An exposed β-strand offers backbone groups to any partner that can lie beside it, but the side chains around it must also be accommodated. On the UspA domain protein from Ignicoccus, the site combined such a strand with nonpolar patches on neighboring helices and a rim of charged residues. The starting design was a 73-residue minibinder that laid its third strand along the target's Val139 to Arg143 and its helix against the target's Leu24 and Leu25. All structures were modelled, and every statement about binding is a prediction drawn from those models rather than a measurement.

Target sequence: MKKALVAVDGSEYSKYAVEYVSDLLNKDSWEVVVLHVIPSMEEFGIESVAPPSLVAQLLEELKENAKKIVEESAKVFQDKGFKVSTLIKEGHVGKTIVETAKELDADLIALGTRGLSGIKAIILGSVARYVANHAHCPVLVVRKKGA

Starting binder sequence: MRFKPTAEVKDGKLVVTLKRGDVEIGFLSVNYKDWNSFRKFLRHLKDILKDNGFSDDEVKEILEEVERIVKSQ

A model of the two together, with the target as the first chain:
């Protein structure tokens, strides 16, 4: 059974990618792990400028939202008959995706992108660029052309 | 309509693009020069193509083109 790590952030791009990947992959050959990475507060510098109580409230909201994101995305794969699990992690988004894929011995990383000039220019999105440049396995990027 | 595959090496990455209508999928590898990584890339690409309606002959042609492009690097 091959393993696909599907990275999601709740954006329309990741939601579209989830639907498309669920159609593209064969449920009898692939199991799916849905991952959302909560960006670390250090990455955005928020801890240095916000009161501790506000930081704690923000973190709780991010965790609640992360749960909703992975459950909604996992439901798409579950409804199509995939073996699915969910993960929520915190950290640098691109690095955490690559490290998690390696820990799971994933055969594929899949993610959506908002890229401006097509798949050949997928480096335009910072997360997709990092993942494509560092992954140990193939990276599948899904883009719906903007109307 | 089926995906319309194209392949190239750009910016140090092997990119196989599958297009259908307004949807574009990139299947990418930075490790394509490593033999074991390239074999895994081809295996997974093959499986995806077969699962999405490509005949054995069509898959063979696509994989051979990908191999030709990589060898030309």
């Amino acid at each position: 059974m091959k393993k696909a790590l599907v990275a999601v952030d709740g954006s329309e791009y990741s939601k579209y990618a989830v639907e498309y990947v669920s159609d593209l992959l064969n449920k009898d050959s692939w199991e799916v792990v849905v991952l959302h990475v909560i960006p670390s507060m250090e990455e955005f510098g928020i801890e240095s400028v916000a009161p501790p109580s506000l930081v704690a409230q923000l973190l709780e909201e991010l965790k609640e939202n992360a749960k909703k994101i992975v459950e909604e995305s996992a439901k798409v794969f579950q409804d199509k008959g995939f073996k699915v699990s969910t993960l929520i992690k915190e950290g640098h988004v691109g690095k955490t995706i690559v490290e998690t894929a390696k820990e799971l011995d994933a055969d594929l990383i899949a993610l959506g992108t908002r890229g401006l000039s097509g798949i050949k220019a997928i480096i335009l999105g910072s997360v997709a660029r990092y993942v494509a440049n560092h992954a140990h396995c193939p990276v599948l990027v899904v883009r719906k052309k903007g109307a | 309509m089926r995906f319309k595959p194209t392949a190239e090496v750009k910016d140090g990455k092997l990119v196989v693009t599958l297009k259908r209508g307004d949807v574009e999928i990139g299947f990418l590898s930075v490790n394509y020069k490593d033999w074991n990584s390239f074999r895994k890339f081809l295996r997974h690409l093959k499986d995806i193509l077969k699962d999405n309606g490509f005949s054995d002959d069509e898959v063979k042609e696509i994989l051979e083109e990908v191999e030709r492009i990589v060898k030309s690097q």

Each round mutated the template, the best design so far. The first placed glutamine in place of Glu24 and isoleucine in place of Phe41 in the binder. Glu24 had formed a salt bridge with the target's Arg143 and lain against Gly118 and Ile119, while Phe41 rested on the target's Pro138. What the pair produced was far weaker predicted binding, with no reliable placement of the binder. Loss of either the charge or the aromatic ring could have been responsible.

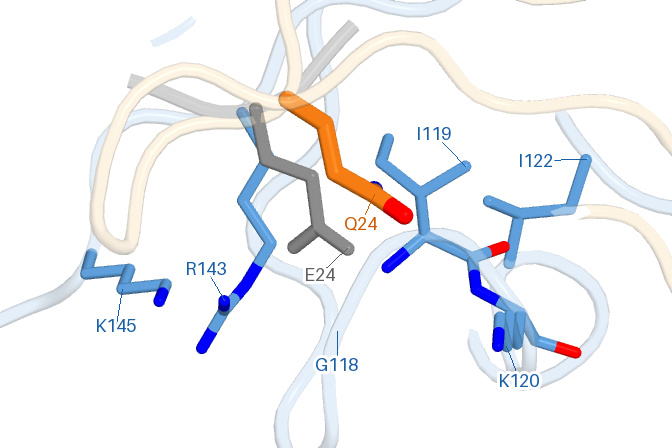
Glutamine in place of Glu24, overlaid on the earlier pose near the target's Ile119 and Arg143, with the old side chain gray, the new one orange and target residues blue. Throughout, dashed lines are the polar contacts of just the one model drawn; a bond that most other predictions lack is treated as absent in the text.

The second round put lysine in place of Ile48, a helix residue that touched the target's Leu24 and Leu25. The computed verdict was strongly unfavorable, and the binder's position became uncertain. A charged side chain probably suited this nonpolar patch poorly, particularly with the target's Lys2 nearby.

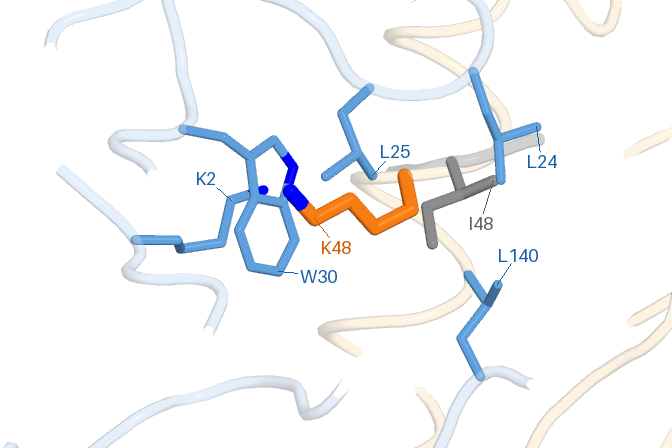
Lysine in place of Ile48, overlaid on the earlier pose beside the target's Lys2, Leu24 and Leu25.

Next came tryptophan in place of Leu28, which paired through its backbone with the target's Val139 and leaned on Val141. The mutation severely compromised predicted affinity. No dependable complex emerged, suggesting that the indole was too large for the space beside the strand.

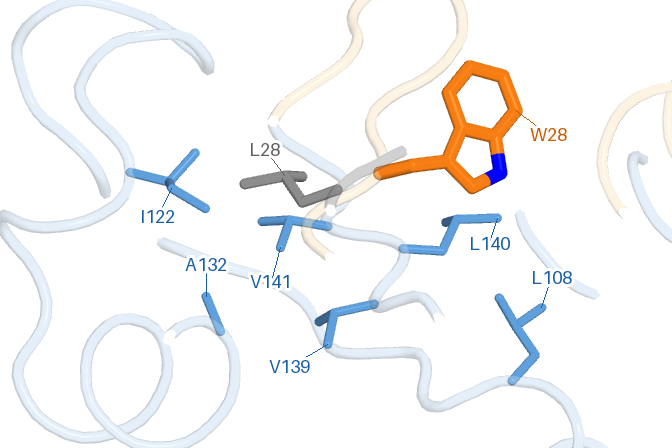
Tryptophan in place of Leu28, overlaid on the earlier pose near the target's Ala132, Val139 and Val141.

Round four introduced tyrosine in place of Thr6, a first-strand residue that only grazed the target's Lys120. This hurt predicted binding and left the binding mode unresolved. So marginal a contact did not explain the loss.

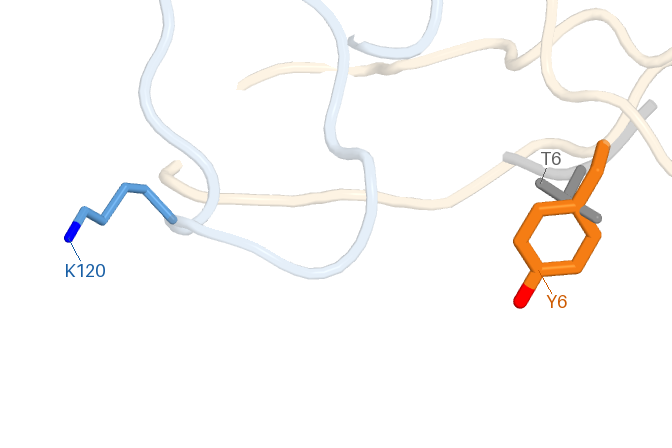
Tyrosine in place of Thr6, with the target's Lys120.

The fifth round tested isoleucine in place of Leu28, the binder residue lying against the target's Val139 and Val141. The result was tighter predicted binding, and the variant became the template. The binder shifted, bringing Ile28 onto the target's Leu140. Binder residues Ile25 and Phe27 gained backbone hydrogen bonds to the target's Arg143 and Val141 respectively, while outlying contacts with its Lys120, Asn133 and Lys145 were lost. Isoleucine branches at the β-carbon and favors extended backbone, which may have improved the strand pairing.

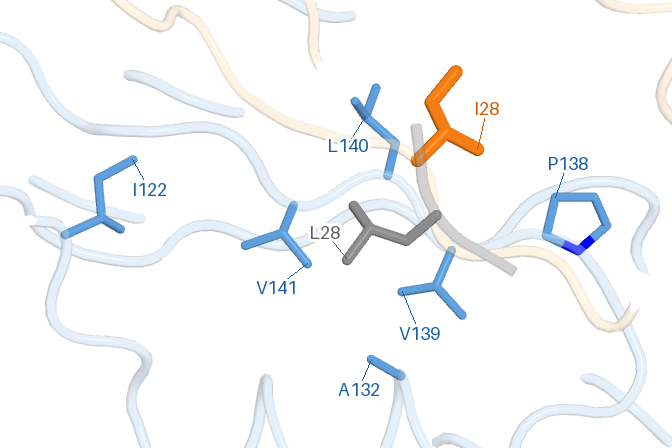
Isoleucine in place of Leu28, beside the target's Val139, Leu140 and Val141.

Phenylalanine was then tried in place of Ile28, which touched the target's Leu140. The modelled verdict was markedly unfavorable. The ring reached the target's Leu124, Ala132 and Val141, and its backbone paired with Val139, but the binder moved and gave up the hydrogen bonds just gained by Ile25 and Phe27. As with tryptophan, aromatic bulk seemed to disturb the strand.

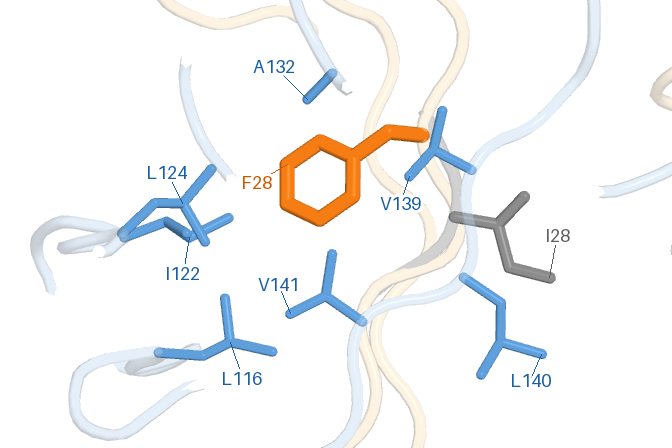
Phenylalanine in place of Ile28, among the target's Leu124, Ala132 and Val141.

Round seven put arginine in place of Ser29, whose backbone bonded to the target's Val139 in the template. The mutation sharply reduced expected affinity, and no trustworthy arrangement was found. The long, charged side chain may have crowded the interface, although the former backbone contact did not establish this.

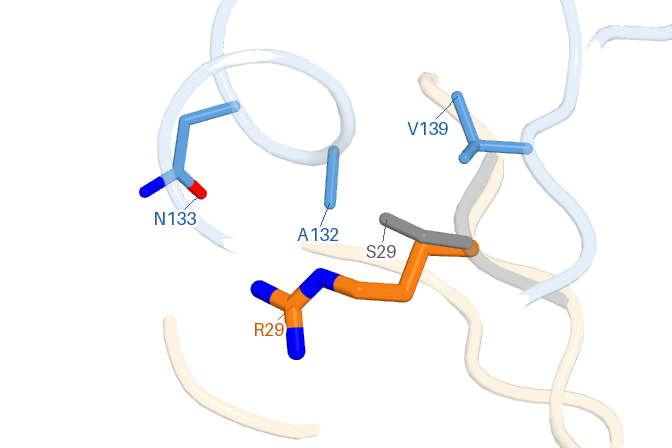
Arginine in place of Ser29, near the target's Ala132, Asn133 and Val139.

The eighth round combined glycine in place of Ile25 with leucine in place of Gly26. Ile25 had touched the target's Tyr20 and paired with Arg143, whereas Gly26 had only brushed Val141 to Arg143. Together they helped predicted binding, and both entered the template. In the shifted complex, Leu26 lay against the target's Ile122 and Arg143 and took over the backbone bond to Val141 from the binder's Phe27. The backbones of binder residues Gly25 and Leu18 bonded to the target's Tyr20. Moving the bulk along by one residue plausibly made room for that tyrosine while covering Ile122, but neither mutation was tested alone.

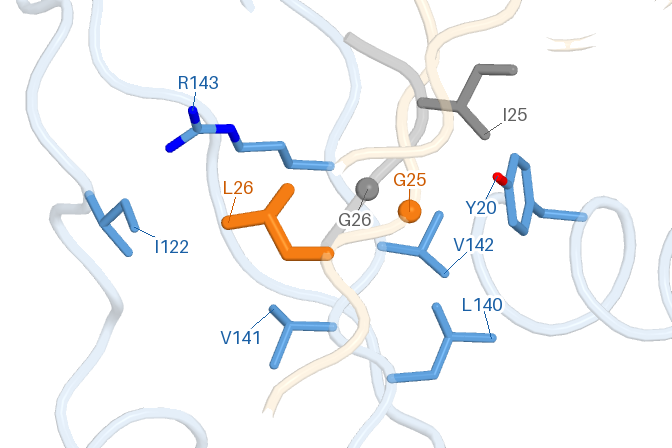
Glycine in place of Ile25 and leucine in place of Gly26, with the old binder overlaid on the new pose near the target's Tyr20, Ile122 and Arg143.

The following round used phenylalanine in place of Leu26 and serine in place of Asp51. Leu26 had covered the target's Ile122 and Arg143, and Asp51 had hydrogen-bonded to the target's Asn26. Predicted binding was essentially unaltered, so the template stood. Phe26 kept the backbone pairing and rested on the target's Val141 and Arg143, while Ser51 scarcely reached Asn26. Either both were tolerated or their effects cancelled.

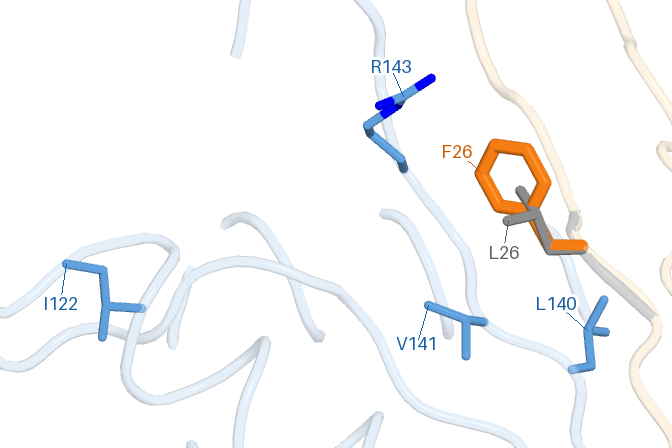
Phenylalanine in place of Leu26, near the target's Ile122, Val141 and Arg143.

Round ten placed serine in place of Phe27, whose ring sat on the target's Leu108 and Pro138. The computed verdict was heavily unfavorable, and the complex was no longer well defined. A small hydroxyl side chain presumably left this hydrophobic surface uncovered.

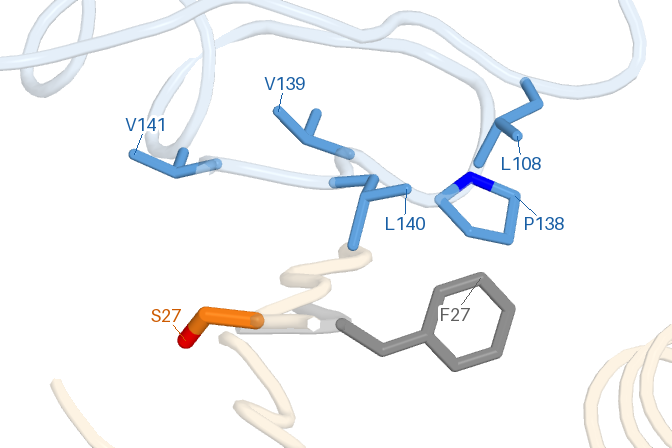
Serine in place of Phe27, overlaid on the earlier pose by the target's Leu108 and Pro138.

Proline was next put in place of Leu26, which touched the target's Ile122 and Arg143 and paired with Val141. The mutation greatly lowered predicted affinity. The binder slid, Pro26 met the target's Tyr20, and the bond to Val141 reverted to the binder's Phe27. Unlike leucine and phenylalanine, proline lacks an amide hydrogen and fits poorly in a paired strand, which likely forced the shift.

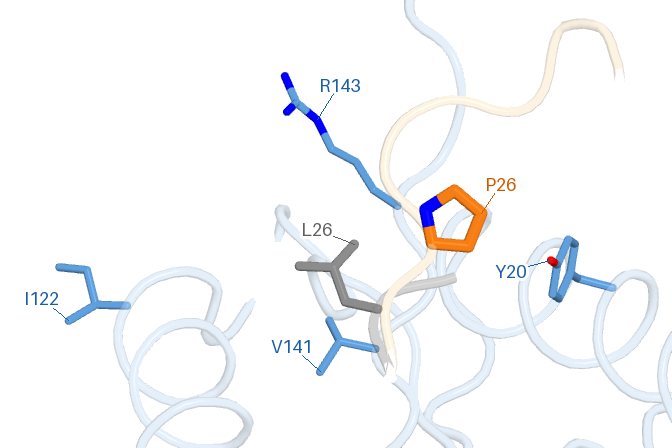
Proline in place of Leu26, with the target's Tyr20, Ile122 and Val141.

The twelfth round introduced asparagine in place of Val30, a loop residue resting on the target's Asn133. This helped predicted binding and was carried forward. Asn30 retained that contact and added hydrogen bonds to the target backbone at Ala132 and Ala135. Its amide probably satisfied polar groups exposed at the end of the target helix, which valine could not do.

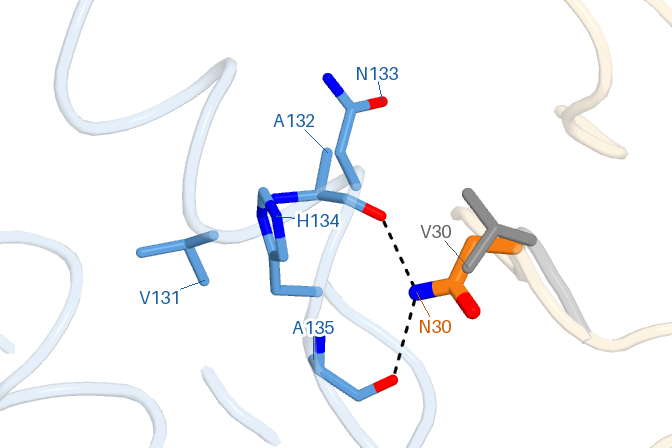
Asparagine in place of Val30, beside the target's Ala132, Asn133 and Ala135.

Threonine was then examined in place of Ile28, which by now touched the target's Ala132, Val139 and Val141. It produced about the same predicted binding and was not adopted. Thr28 lost that packing but kept the backbone pairing and added a hydrogen bond to the target's Val139 backbone. Compact, β-branched shape appeared to matter more here than hydrophobicity.

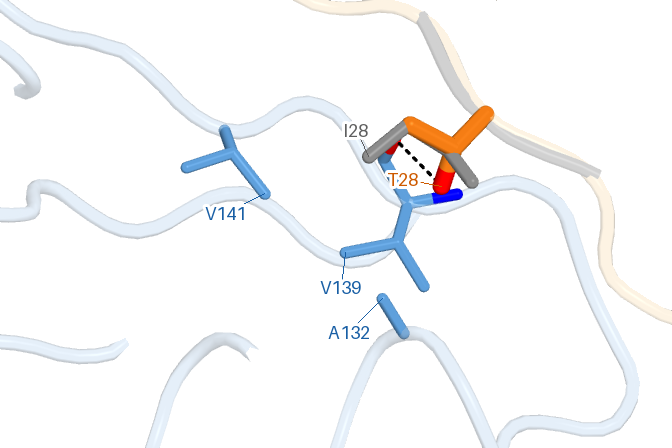
Threonine in place of Ile28, near the target's Ala132, Val139 and Val141.

Round fourteen put glycine in place of Asp22, a loop residue that lay against the target's Lys144 and bonded through its backbone to Lys145. The modelled verdict was neutral, and the template was unchanged. Gly22 preserved the backbone bond, suggesting that the carboxylate contributed little despite the nearby lysines.

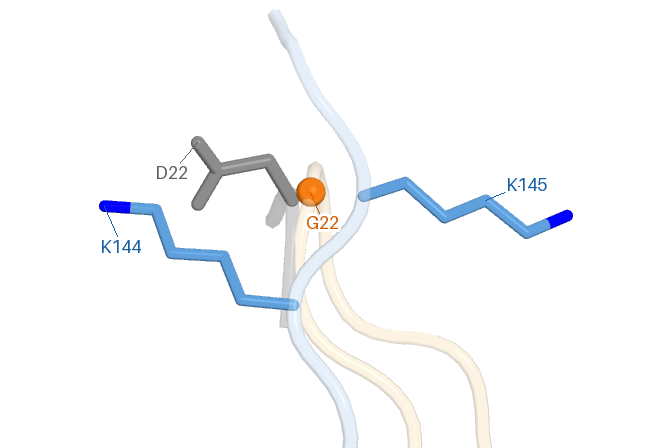
Glycine in place of Asp22, with the target's Lys144 and Lys145.

The next round paired arginine in place of Lys10 with proline in place of Leu18. Lys10 had skimmed the target's Ala121 and Ile122, and the Leu18 backbone had bonded to the target's Tyr20. The mutations severely compromised expected affinity. Arg10 settled on Ile122, but Pro18 made no lasting contact, and the binder's Asp22 lost the target's Lys144 and Lys145. Distortion of the second strand by proline was a plausible cause, though it was not isolated.

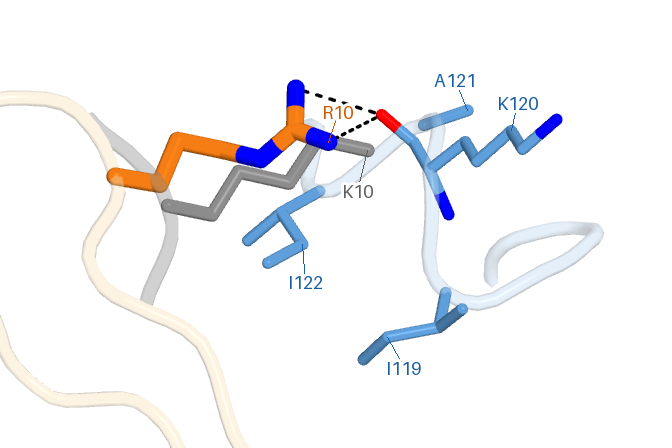
Arginine in place of Lys10, near the target's Ala121 and Ile122.

Round sixteen combined phenylalanine in place of Asn30 with tryptophan in place of Phe41. Asn30 had bonded to the target backbone at Ala132 and Ala135, and Phe41 had covered the target's Pro138. This badly hurt predicted binding. Trp41 remained on Pro138, but Phe30 made only glancing contact, and the binder's Asn31 lost its bond to the target's His136 backbone. The missing hydrogen bonds offered a likely explanation, although the larger tryptophan may have contributed.

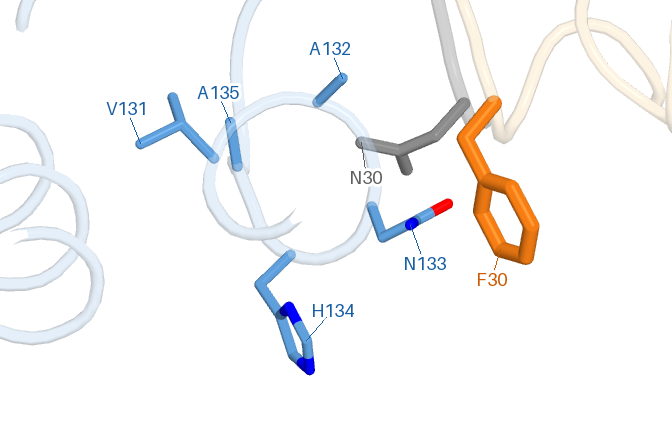
Phenylalanine in place of Asn30, by the target's Ala132, Asn133 and Ala135.

The best design overall was therefore that of round twelve, carrying Gly25, Leu26, Ile28 and Asn30. Its modelled interface was well defined, and it was predicted to bind far better than the starting design.

Final binder sequence: MRFKPTAEVKDGKLVVTLKRGDVEGLFISNNYKDWNSFRKFLRHLKDILKDNGFSDDEVKEILEEVERIVKSQ

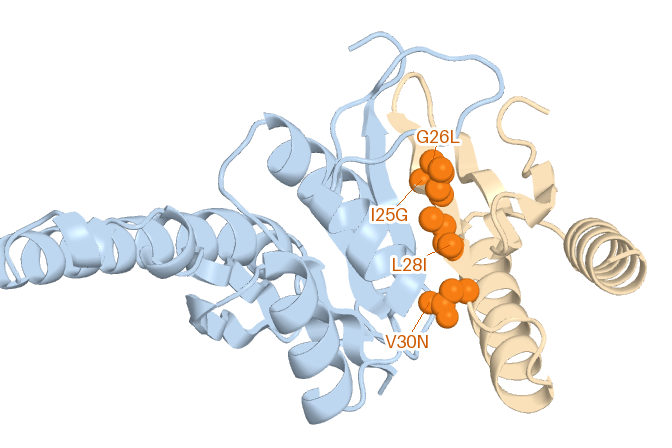
The final complex, with the target pale blue, the binder pale orange and side chains differing from the start as orange spheres.

The predictions favored a binder whose third strand paired with the target's Val139 to Arg143. Along that strand, they favored glycine at 25 together with a sizeable hydrophobic residue at 26, an aromatic ring at 27 over the target's Leu108 and Pro138, and a compact β-branched residue at 28. Just beyond it, asparagine at 30 suited the target's exposed backbone, while on the binder helix a nonpolar residue at 48 suited the target's Leu24 and Leu25. Binder residues Glu24 and Phe41 seemed worth keeping, although neither was varied alone, whereas the side chain at 22 appeared dispensable. The models disfavored proline in the binder's strands, aromatic bulk at 6 or 28, arginine at 29, and small polar or charged residues where 27 and 48 covered hydrophobic surface.